# Fitting an antibody to a mixed polar and nonpolar surface

How does an antibody cover nonpolar side chains without stranding the polar groups between them? That is the problem posed by this site on an integrase DNA-binding domain-containing protein from Methylobacterium oxalidis, where a helix and neighboring strands mix both kinds of chemistry. All structures and binding effects here are predicted by computation; none is measured in a laboratory.

Target sequence: MAQRPHPFVIDIKPAWHTPGRYTYSVGRIGKPKSYSAQTFATFSEARLAAQAELNELITAWERDSA

Starting antibody Fv: VH: QVQLVQSGAEVKKPGSSVKVSCKASGGTFSELLISWVRQAPGQGLEWMGWIDVFLDATNYAQKFQGRVIITADESSNTAYMELNSLKSEDTAVYYCAKMDFLSSKSDPGGEILVPDIWGQGTMVTVSS VL: DIVLTQTPLSLPVSLGDQASISCRSSQSLLYSNGNTDTHWYLQKPGQSPKLLIYKVSNRYSGVPDRFSGSGSGTDFTLKISRVEAEDLGVYFCSQITGFPRTTFGAGTKLELK

This is the structural model for those sequences.
Amino acid sequence: MAQRPHPFVIDIKPAWHTPGRYTYSVGRIGKPKSYSAQTFATFSEARLAAQAELNELITAWERDSA
Amino acid sequence: QVQLVQSGAEVKKPGSSVKVSCKASGGTFSELLISWVRQAPGQGLEWMGWIDVFLDATNYAQKFQGRVIITADESSNTAYMELNSLKSEDTAVYYCAKMDFLSSKSDPGGEILVPDIWGQGTMVTVSS
Amino acid sequence: DIVLTQTPLSLPVSLGDQASISCRSSQSLLYSNGNTDTHWYLQKPGQSPKLLIYKVSNRYSGVPDRFSGSGSGTDFTLKISRVEAEDLGVYFCSQITGFPRTTFGAGTKLELK
């Protein structure tokens, strides 16, 4: 069966003015993206935060699409 | 214990593409961050990029940006690396490796993702 | 880009010898928080690389204590106190930046005289 075809795009990025800090962007395909409210001291922290937000977005989207 | 098994050797002509597979077992595939590294005959190791499986987020080495596509298929627990517009200098063994969080008691604030479990390698030969 | 330069490129030894392999970085790898993210791998003939040492001096799981790593800034060393036959192969140093881009040295071949 097809895997979950959600419309979200998420990327981890270096923070703009602070080398060694990280952020993530999130949005729907074809729509403007927003950035995480905070920056993170490590890639691993940004990754975990991004994974948590994506999971919440997918869960909410699946409920609304059912 | 995660294990990574790669697809078999390939012979390709210049200008074509190759897609190497990397099947994971023994862990939770969606939690993996998988790196791709190549090694030309008699030469060193060259990092190509990585994918975070759950996020479907990628990062590519500048040298390969525009020619490499790294993907993951959660239904088959398989990551893929596709290299386009092949040239003879792309002849190499291609490895996948999982990244893992490692820390030291002498430096507990310094967690880092490092390739620790590697696939067996896939020889790709590009010749006319 | 960071360049890692290994010396020697070939290191002939007899079994039981002490071996020492150098890795130099084109720029300091000492971060302001004191962290240094250099690592060492062994690639035996016909095999994939295997992690030996991470973050300068930490032995990876299952790595014998005859392997040790040291160094700081731009200069790093892997030592083998007593070379065994299973230690033969090519050793690579590597470094990983915080947005995990990986760089490798060219390798040092540890081989019998």
């Amino acid at each position: 069966m097809a895997q979950r075809p959600h419309p979200f795009v998420i990327d981890i990025k270096p923070a703009w003015h602070t080398p060694g800090r990280y952020t993530y962007s999130v949005g729907r395909i074809g729509k403007p993206k927003s950035y995480s409210a905070q920056t993170f001291a490590t890639f691993s922290e940004a990754r975990l935060a991004a994974q948590a937000e994506l999971n919440e977005l997918i869960t909410a989207w699946e409920r609304d699409s059912a | 214990q995660v294990q990574l098994v790669q697809s078999g050797a390939e012979v390709k002509k210049p200008g074509s593409s190759v897609k190497v597979s990397c099947k994971a077992s023994g862990g939770t595939f969606s939690e993996l961050l998988i790196s791709w590294v190549r090694q030309a005959p008699g030469q060193g190791l060259e990092w190509m990029g990585w994918i975070d499986v759950f996020l479907d987020a990628t990062n590519y080495a500048q040298k390969f940006q525009g020619r490499v596509i790294i993907t993951a298929d959660e239904s088959s627990n398989t990551a893929y690396m596709e290299l386009n517009s092949l040239k003879s200098e792309d002849t190499a063994v291609y490895y996948c490796a999982k990244m893992d969080f490692l820390s030291s008691k002498s430096d507990p604030g310094g967690e880092i993702l490092v390739p620790d479990i590697w696939g067996q390698g896939t020889m790709v030969t590009v010749s006319s | 880009d960071i360049v890692l330069t290994q010396t020697p490129l070939s290191l002939p030894v007899s079994l039981g010898d002490q071996a020492s392999i150098s890795c130099r970085s084109s720029q300091s790898l000492l971060y302001s928080n004191g962290n240094t993210d250099t690592h060492w791998y062994l690639q035996k003939p016909g095999q994939s690389p295997k992690l030996l040492i991470y973050k300068v001096s930490n032995r990876y799981s299952g790595v014998p204590d005859r392997f040790s790593g040291s160094g700081s800034g731009t200069d790093f060393t892997l030592k083998i106190s007593r070379v065994e036959a299973e230690d033969l192969g090519v050793y690579f140093c590597s470094q990983i930046t915080g947005f995990p881009r990986t760089t490798f040295g060219a390798g040092t071949k540890l081989e019998l005289k």

Numbering is sequential along each chain. H: and L: mark the antibody's heavy and light chains, and unprefixed residues belong to the target.

In the starting design, our initial lead, CDR-H2 lies against the helix, where H:Asp52 forms a salt bridge with Arg47 and H:Phe54 covers Gln51, Leu54 and Asn55. H:Leu55 reaches from the helix to the strand residues Ile10 and Ile12. CDR-L3 places L:Phe99 among Ile12, Pro14, Tyr22 and Phe43.

## H:Asp100Thr/H:Phe101Leu/L:Tyr31Arg

Predicted binding is weaker, and the variant has no reliable pose. Of these positions, only H:Phe101 in CDR-H3 steadily touches the target in the current lead, at Ser44. The other substitutions both make the antibody more positive, but the contacts cannot identify a cause.

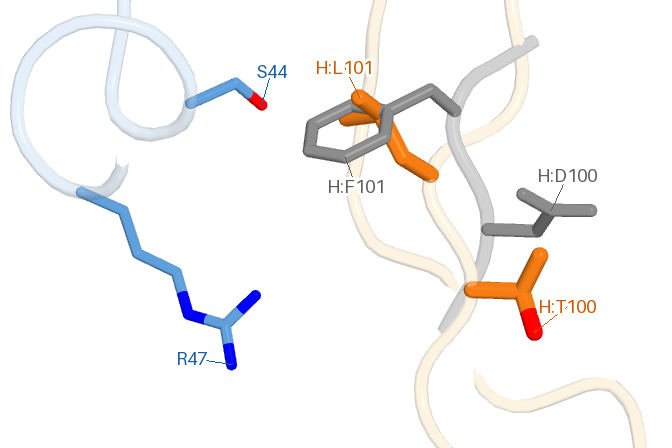
H:Phe101Leu and H:Asp100Thr near Ser44 and Arg47, with old side chains gray, new ones orange and target residues blue. In every panel, a dashed line is a polar contact in that particular model; the text goes by what most predictions agree on, which may be fewer bonds.

## H:Leu32Tyr/H:Leu55Glu

This pair is predicted to destabilize the complex, leaving its geometry uncertain. H:Leu32 only grazes Arg47, whereas H:Leu55 nestles among Ile10, Ile12, Ala50, Gln51 and Leu54. Burying a carboxylate in such nonpolar surroundings is a plausible cost, although the tyrosine may contribute.

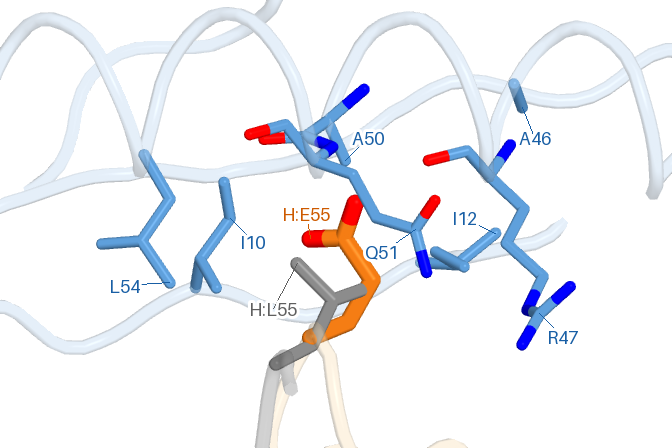
H:Leu55Glu, overlaid on the earlier pose, among Ile10, Ile12, Ala50 and Leu54.

## H:Phe54Tyr/H:Phe101Tyr/L:Phe99Tyr

Computed binding goes down sharply, and no dependable pose emerges. Each substitution adds a hydroxyl to a ring that rests on the target. A buried hydroxyl needs room and a hydrogen-bond partner, and any of these sites might lack them.

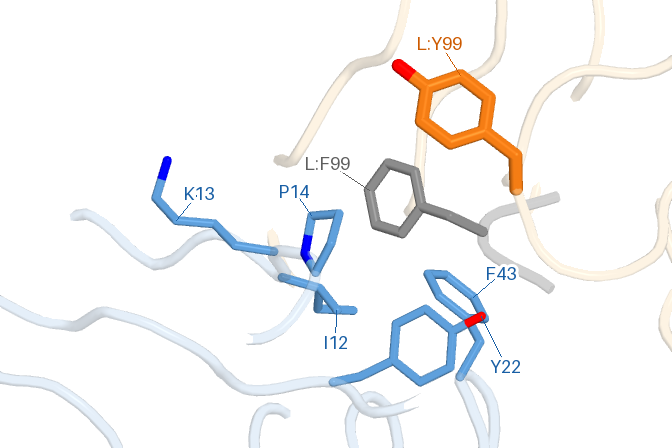
L:Phe99Tyr, overlaid on the earlier pose, beside Ile12, Pro14, Tyr22 and Phe43.

## H:Ala57Leu

This substitution is expected to enhance affinity, and the variant becomes the current lead. The CDR-H2 alanine hardly reaches Ile10 and Asp11, while leucine packs against Asp11 and Ile12, probably filling spare space along the strand. H:Phe54 also gains Ile58 and H:Glu74 meets Gln3, although H:Leu55 releases Ile12 and H:Leu33 releases Phe43.

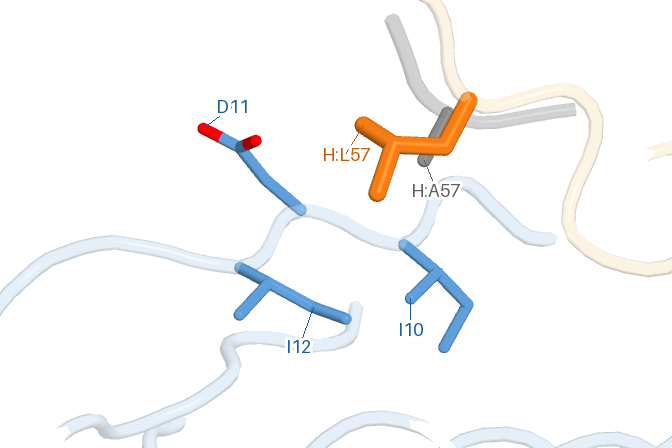
H:Ala57Leu beside Ile10, Asp11 and Ile12.

## H:Thr28Met/H:Phe54Asn/H:Phe101Asn

The calculation strongly disfavors this combination and finds no convincing pose. H:Thr28 has no lasting target contact, but H:Phe54 covers the helix from Gln51 to Ile58, and H:Phe101 rests on Ser44 and Arg47. Exchanging both rings for small amides probably sacrifices too much packing.

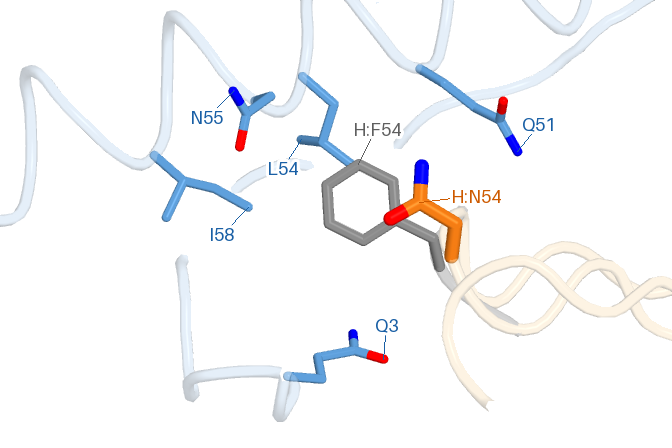
H:Phe54Asn, overlaid on the earlier pose, near Gln51, Leu54, Asn55 and Ile58.

## H:Thr28Val/H:Phe101Ile/L:Gly98Ile

Predicted binding is essentially unchanged, so the current lead stays. H:Val28 remains out of contact, and L:Ile98 only brushes Tyr22. H:Ile101 keeps Ser44 but lets go of Arg47, suggesting that this position can do without an aromatic ring.

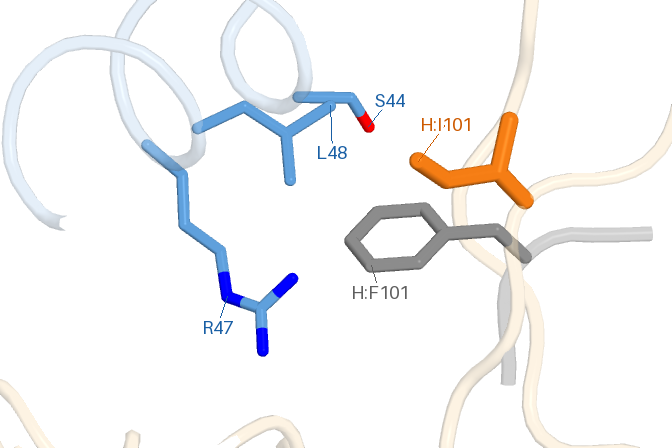
H:Phe101Ile near Ser44, Arg47 and Leu48.

## H:Phe54Lys/H:Leu57Ala

Together these substitutions are expected to reduce affinity. The pose shifts, and H:Lys54 abandons Leu54, Asn55 and Ile58 to lie against Gln51 and the similarly charged Arg47. H:Ala57 gives up the leucine's strand packing. Repulsion and lost coverage likely outweigh a new salt bridge from H:Glu31 to Arg47.

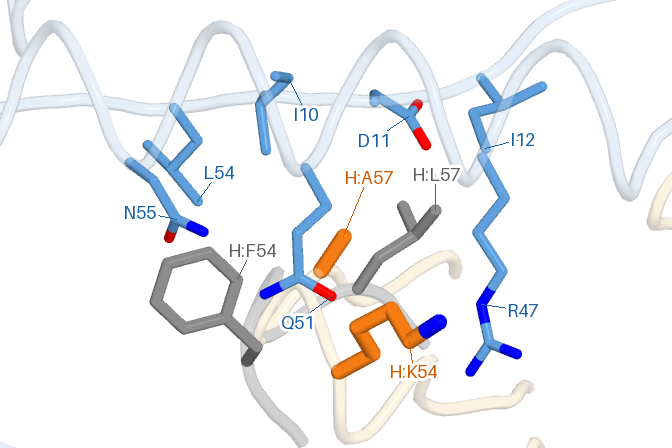
H:Phe54Lys and H:Leu57Ala with Ile10, Asp11, Ile12, Arg47 and Gln51.

## H:Phe101Asp/H:Leu113Ile

Computed binding goes up, and both CDR-H3 substitutions enter the current lead. H:Asp101 replaces ring packing on Ser44 and Arg47 with a hydrogen bond to Ser44, a natural partner for a carboxylate. H:Ile113 retains the leucine's contact with Phe43 and adds Ser44. Either change could supply the gain.

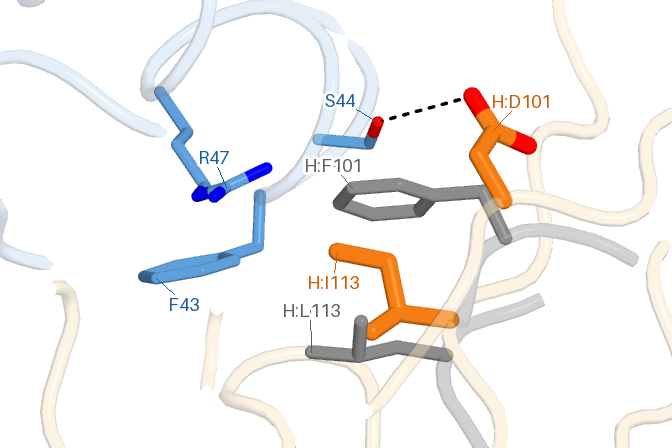
H:Leu113Ile and H:Phe101Asp around Phe43, Ser44 and Arg47.

## H:Phe54Asn

With this substitution alone, predicted binding is much weaker. Asparagine only skims Gln51, Leu54 and Asn55 and misses Ile58, all of which the ring covers. H:Asp52 also loses its hydrogen bond to Gln51. The broad nonpolar face seems important, and its loss could suffice to explain the earlier variant containing H:Asn54.

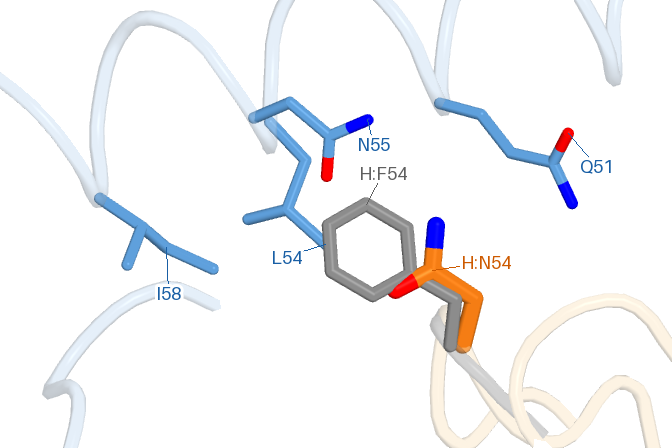
H:Phe54Asn opposite Gln51, Leu54, Asn55 and Ile58.

## H:Leu32Gln/H:Phe54Ser/H:Gly109Trp

This variant is predicted to destabilize the complex substantially. H:Gln32 and H:Trp109 remain marginal contacts of Arg47 and Thr42, respectively. H:Ser54 hydrogen-bonds to Gln51 but leaves the rest of the ring's footprint bare, while the H:Asp52 bond to Gln51 and the H:Asp101 bond to Ser44 disappear. The new hydrogen bond appears to be poor compensation.

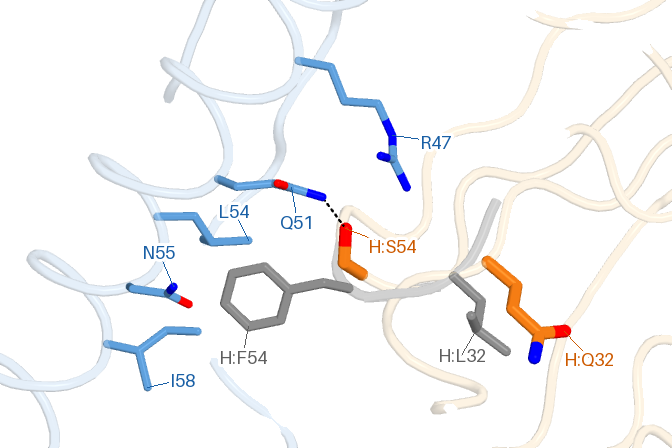
H:Phe54Ser and H:Leu32Gln with Arg47, Gln51, Leu54 and Ile58.

## H:Asp52Gly/H:Phe54Arg/L:Phe99Leu

Computed binding falls steeply, with no trustworthy pose to inspect. Glycine removes the carboxylate that engages Arg47 and Gln51, arginine brings positive charge to the same neighborhood, and leucine shrinks the side chain beside Tyr22 and Phe43. Their individual costs cannot be separated.

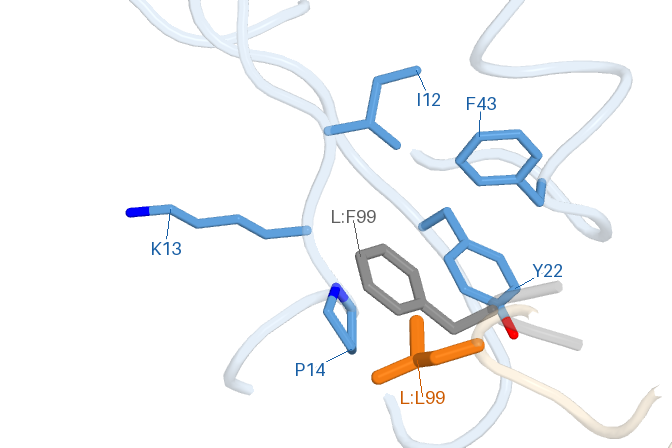
L:Phe99Leu, overlaid on the earlier pose, among Ile12, Pro14, Tyr22 and Phe43.

## H:Glu31Asn/H:Leu55Tyr/H:Leu57Ala

These changes are expected to reduce affinity greatly, and the placement becomes uncertain. H:Glu31 binds Arg47 through a backbone hydrogen bond, which asparagine could in principle preserve. Likelier problems are crowding by tyrosine between Ile10 and the helix, and the loss of H:Leu57 packing on Asp11 and Ile12.

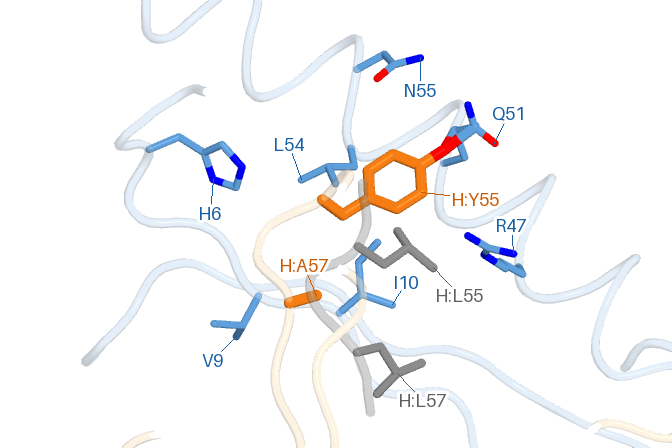
H:Leu55Tyr and H:Leu57Ala with Ile10, Arg47, Gln51 and Leu54.

## L:Asn33Asp/L:Asn35Ser/L:Phe99Tyr

This light-chain variant is heavily disfavored by the calculation. The two CDR-L1 asparagines have little or no target contact to lose. L:Tyr99, however, settles on Lys13 and Pro14, leaving Ile12, Tyr22 and Phe43 and losing the backbone hydrogen bond to Tyr22. The hydroxyl may fit that pocket poorly, although no variant tests it alone.

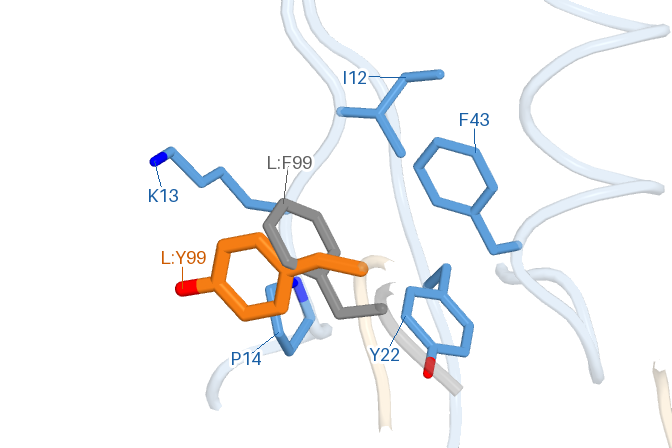
L:Phe99Tyr with Ile12, Lys13, Pro14, Tyr22 and Phe43.

## H:Ser30Val

Computed binding holds about level, and the substitution is not retained. Neither serine nor valine at this CDR-H1 position steadily touches the target, so the added nonpolar surface presumably has nothing to cover.

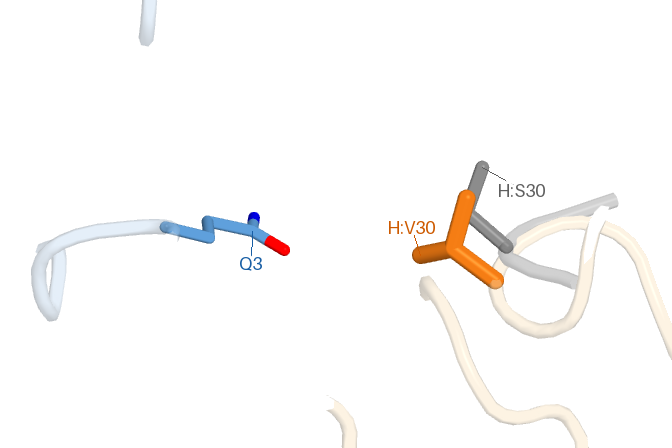
H:Ser30Val shown with Gln3.

## H:Leu55Phe

Predicted binding is far weaker with this larger side chain. Phenylalanine keeps the leucine's partners and adds Ile12 and Arg47, but its neighbors suffer. H:Phe54 loses Asn55 and Ile58, and H:Asp52 loses its hydrogen bond to Gln51. The ring probably wedges CDR-H2 out of its best fit, a cost that a new salt bridge from H:Glu31 to Arg47 does not repay.

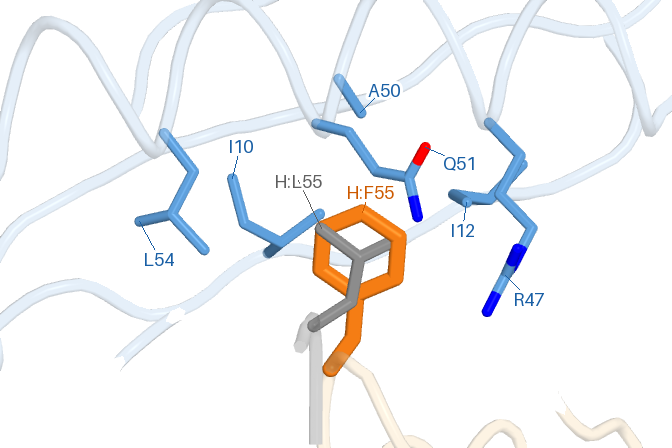
H:Leu55Phe among Ile10, Ile12, Arg47, Ala50, Gln51 and Leu54.

## H:Glu31Val/H:Gly110Asp/L:Phe99Met

This combination is predicted to stabilize the complex and becomes the current lead. H:Val31 preserves the backbone hydrogen bond to Arg47, and H:Asp110 makes no steady contact. Flexible, nonpolar L:Met99 keeps Ile12, Pro14, Tyr22 and Phe43, though not the backbone bond to Tyr22. Nearby, H:Leu32 gains a backbone hydrogen bond to Arg47 and H:Glu111 hydrogen-bonds to Thr42, while H:Ile113 releases Ser44. The benefit may come from these loop adjustments, and no single substitution can claim it.

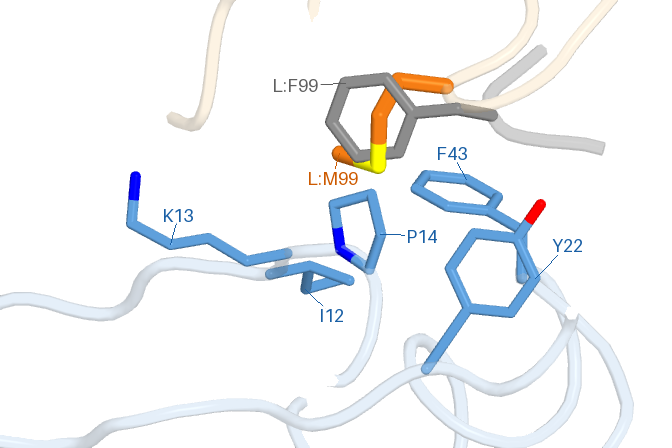
L:Phe99Met among Ile12, Pro14, Tyr22 and Phe43.

## The resulting design

The best design carries H:Glu31Val/H:Ala57Leu/H:Phe101Asp/H:Gly110Asp/H:Leu113Ile/L:Phe99Met. Its interface is modelled with confidence, and its predicted binding is much stronger than that of the starting antibody.

Final sequence: VH: QVQLVQSGAEVKKPGSSVKVSCKASGGTFSVLLISWVRQAPGQGLEWMGWIDVFLDLTNYAQKFQGRVIITADESSNTAYMELNSLKSEDTAVYYCAKMDDLSSKSDPGDEIIVPDIWGQGTMVTVSS VL: DIVLTQTPLSLPVSLGDQASISCRSSQSLLYSNGNTDTHWYLQKPGQSPKLLIYKVSNRYSGVPDRFSGSGSGTDFTLKISRVEAEDLGVYFCSQITGMPRTTFGAGTKLELK

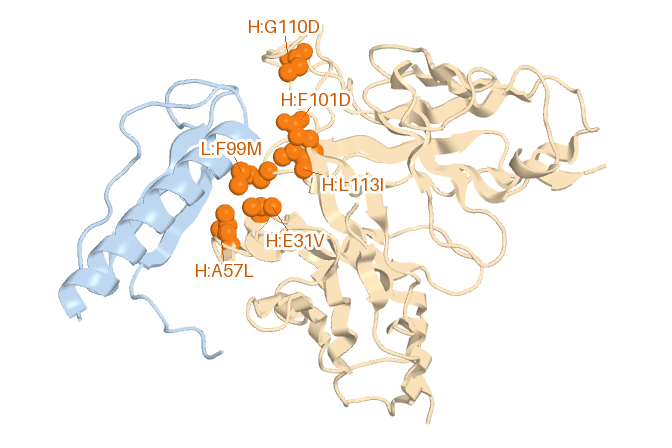
The whole final complex, with the target pale blue, the antibody pale orange and side chains that differ from the start as orange spheres.

## What this target wants

The predictions favor closely fitted nonpolar side chains in CDR-H2: phenylalanine at H:54 across the helix, leucine at H:55 between helix and strand, and leucine at H:57 against Asp11 and Ile12. They also favor nonpolar cover for Phe43, supplied by H:Trp50, H:Ile113, L:Pro100 and either methionine or phenylalanine at L:99.

In the preferred model, the polar groups have partners too. H:Asp52 engages Arg47 and Gln51, the backbone at H:31 and H:32 binds Arg47, and L:Gly98 makes a backbone hydrogen bond to Tyr22. H:Glu111 serves Thr42 and Ser44, while H:101 tolerates a nonaromatic residue.

The calculations argue against small polar residues at H:54 and extra bulk at H:55. Less certainly, because the evidence comes from combined substitutions, they disfavor positive charge at H:54, negative charge at H:55 and tyrosine at L:99. Additional contacts appear useful only when they leave the neighboring interactions largely intact.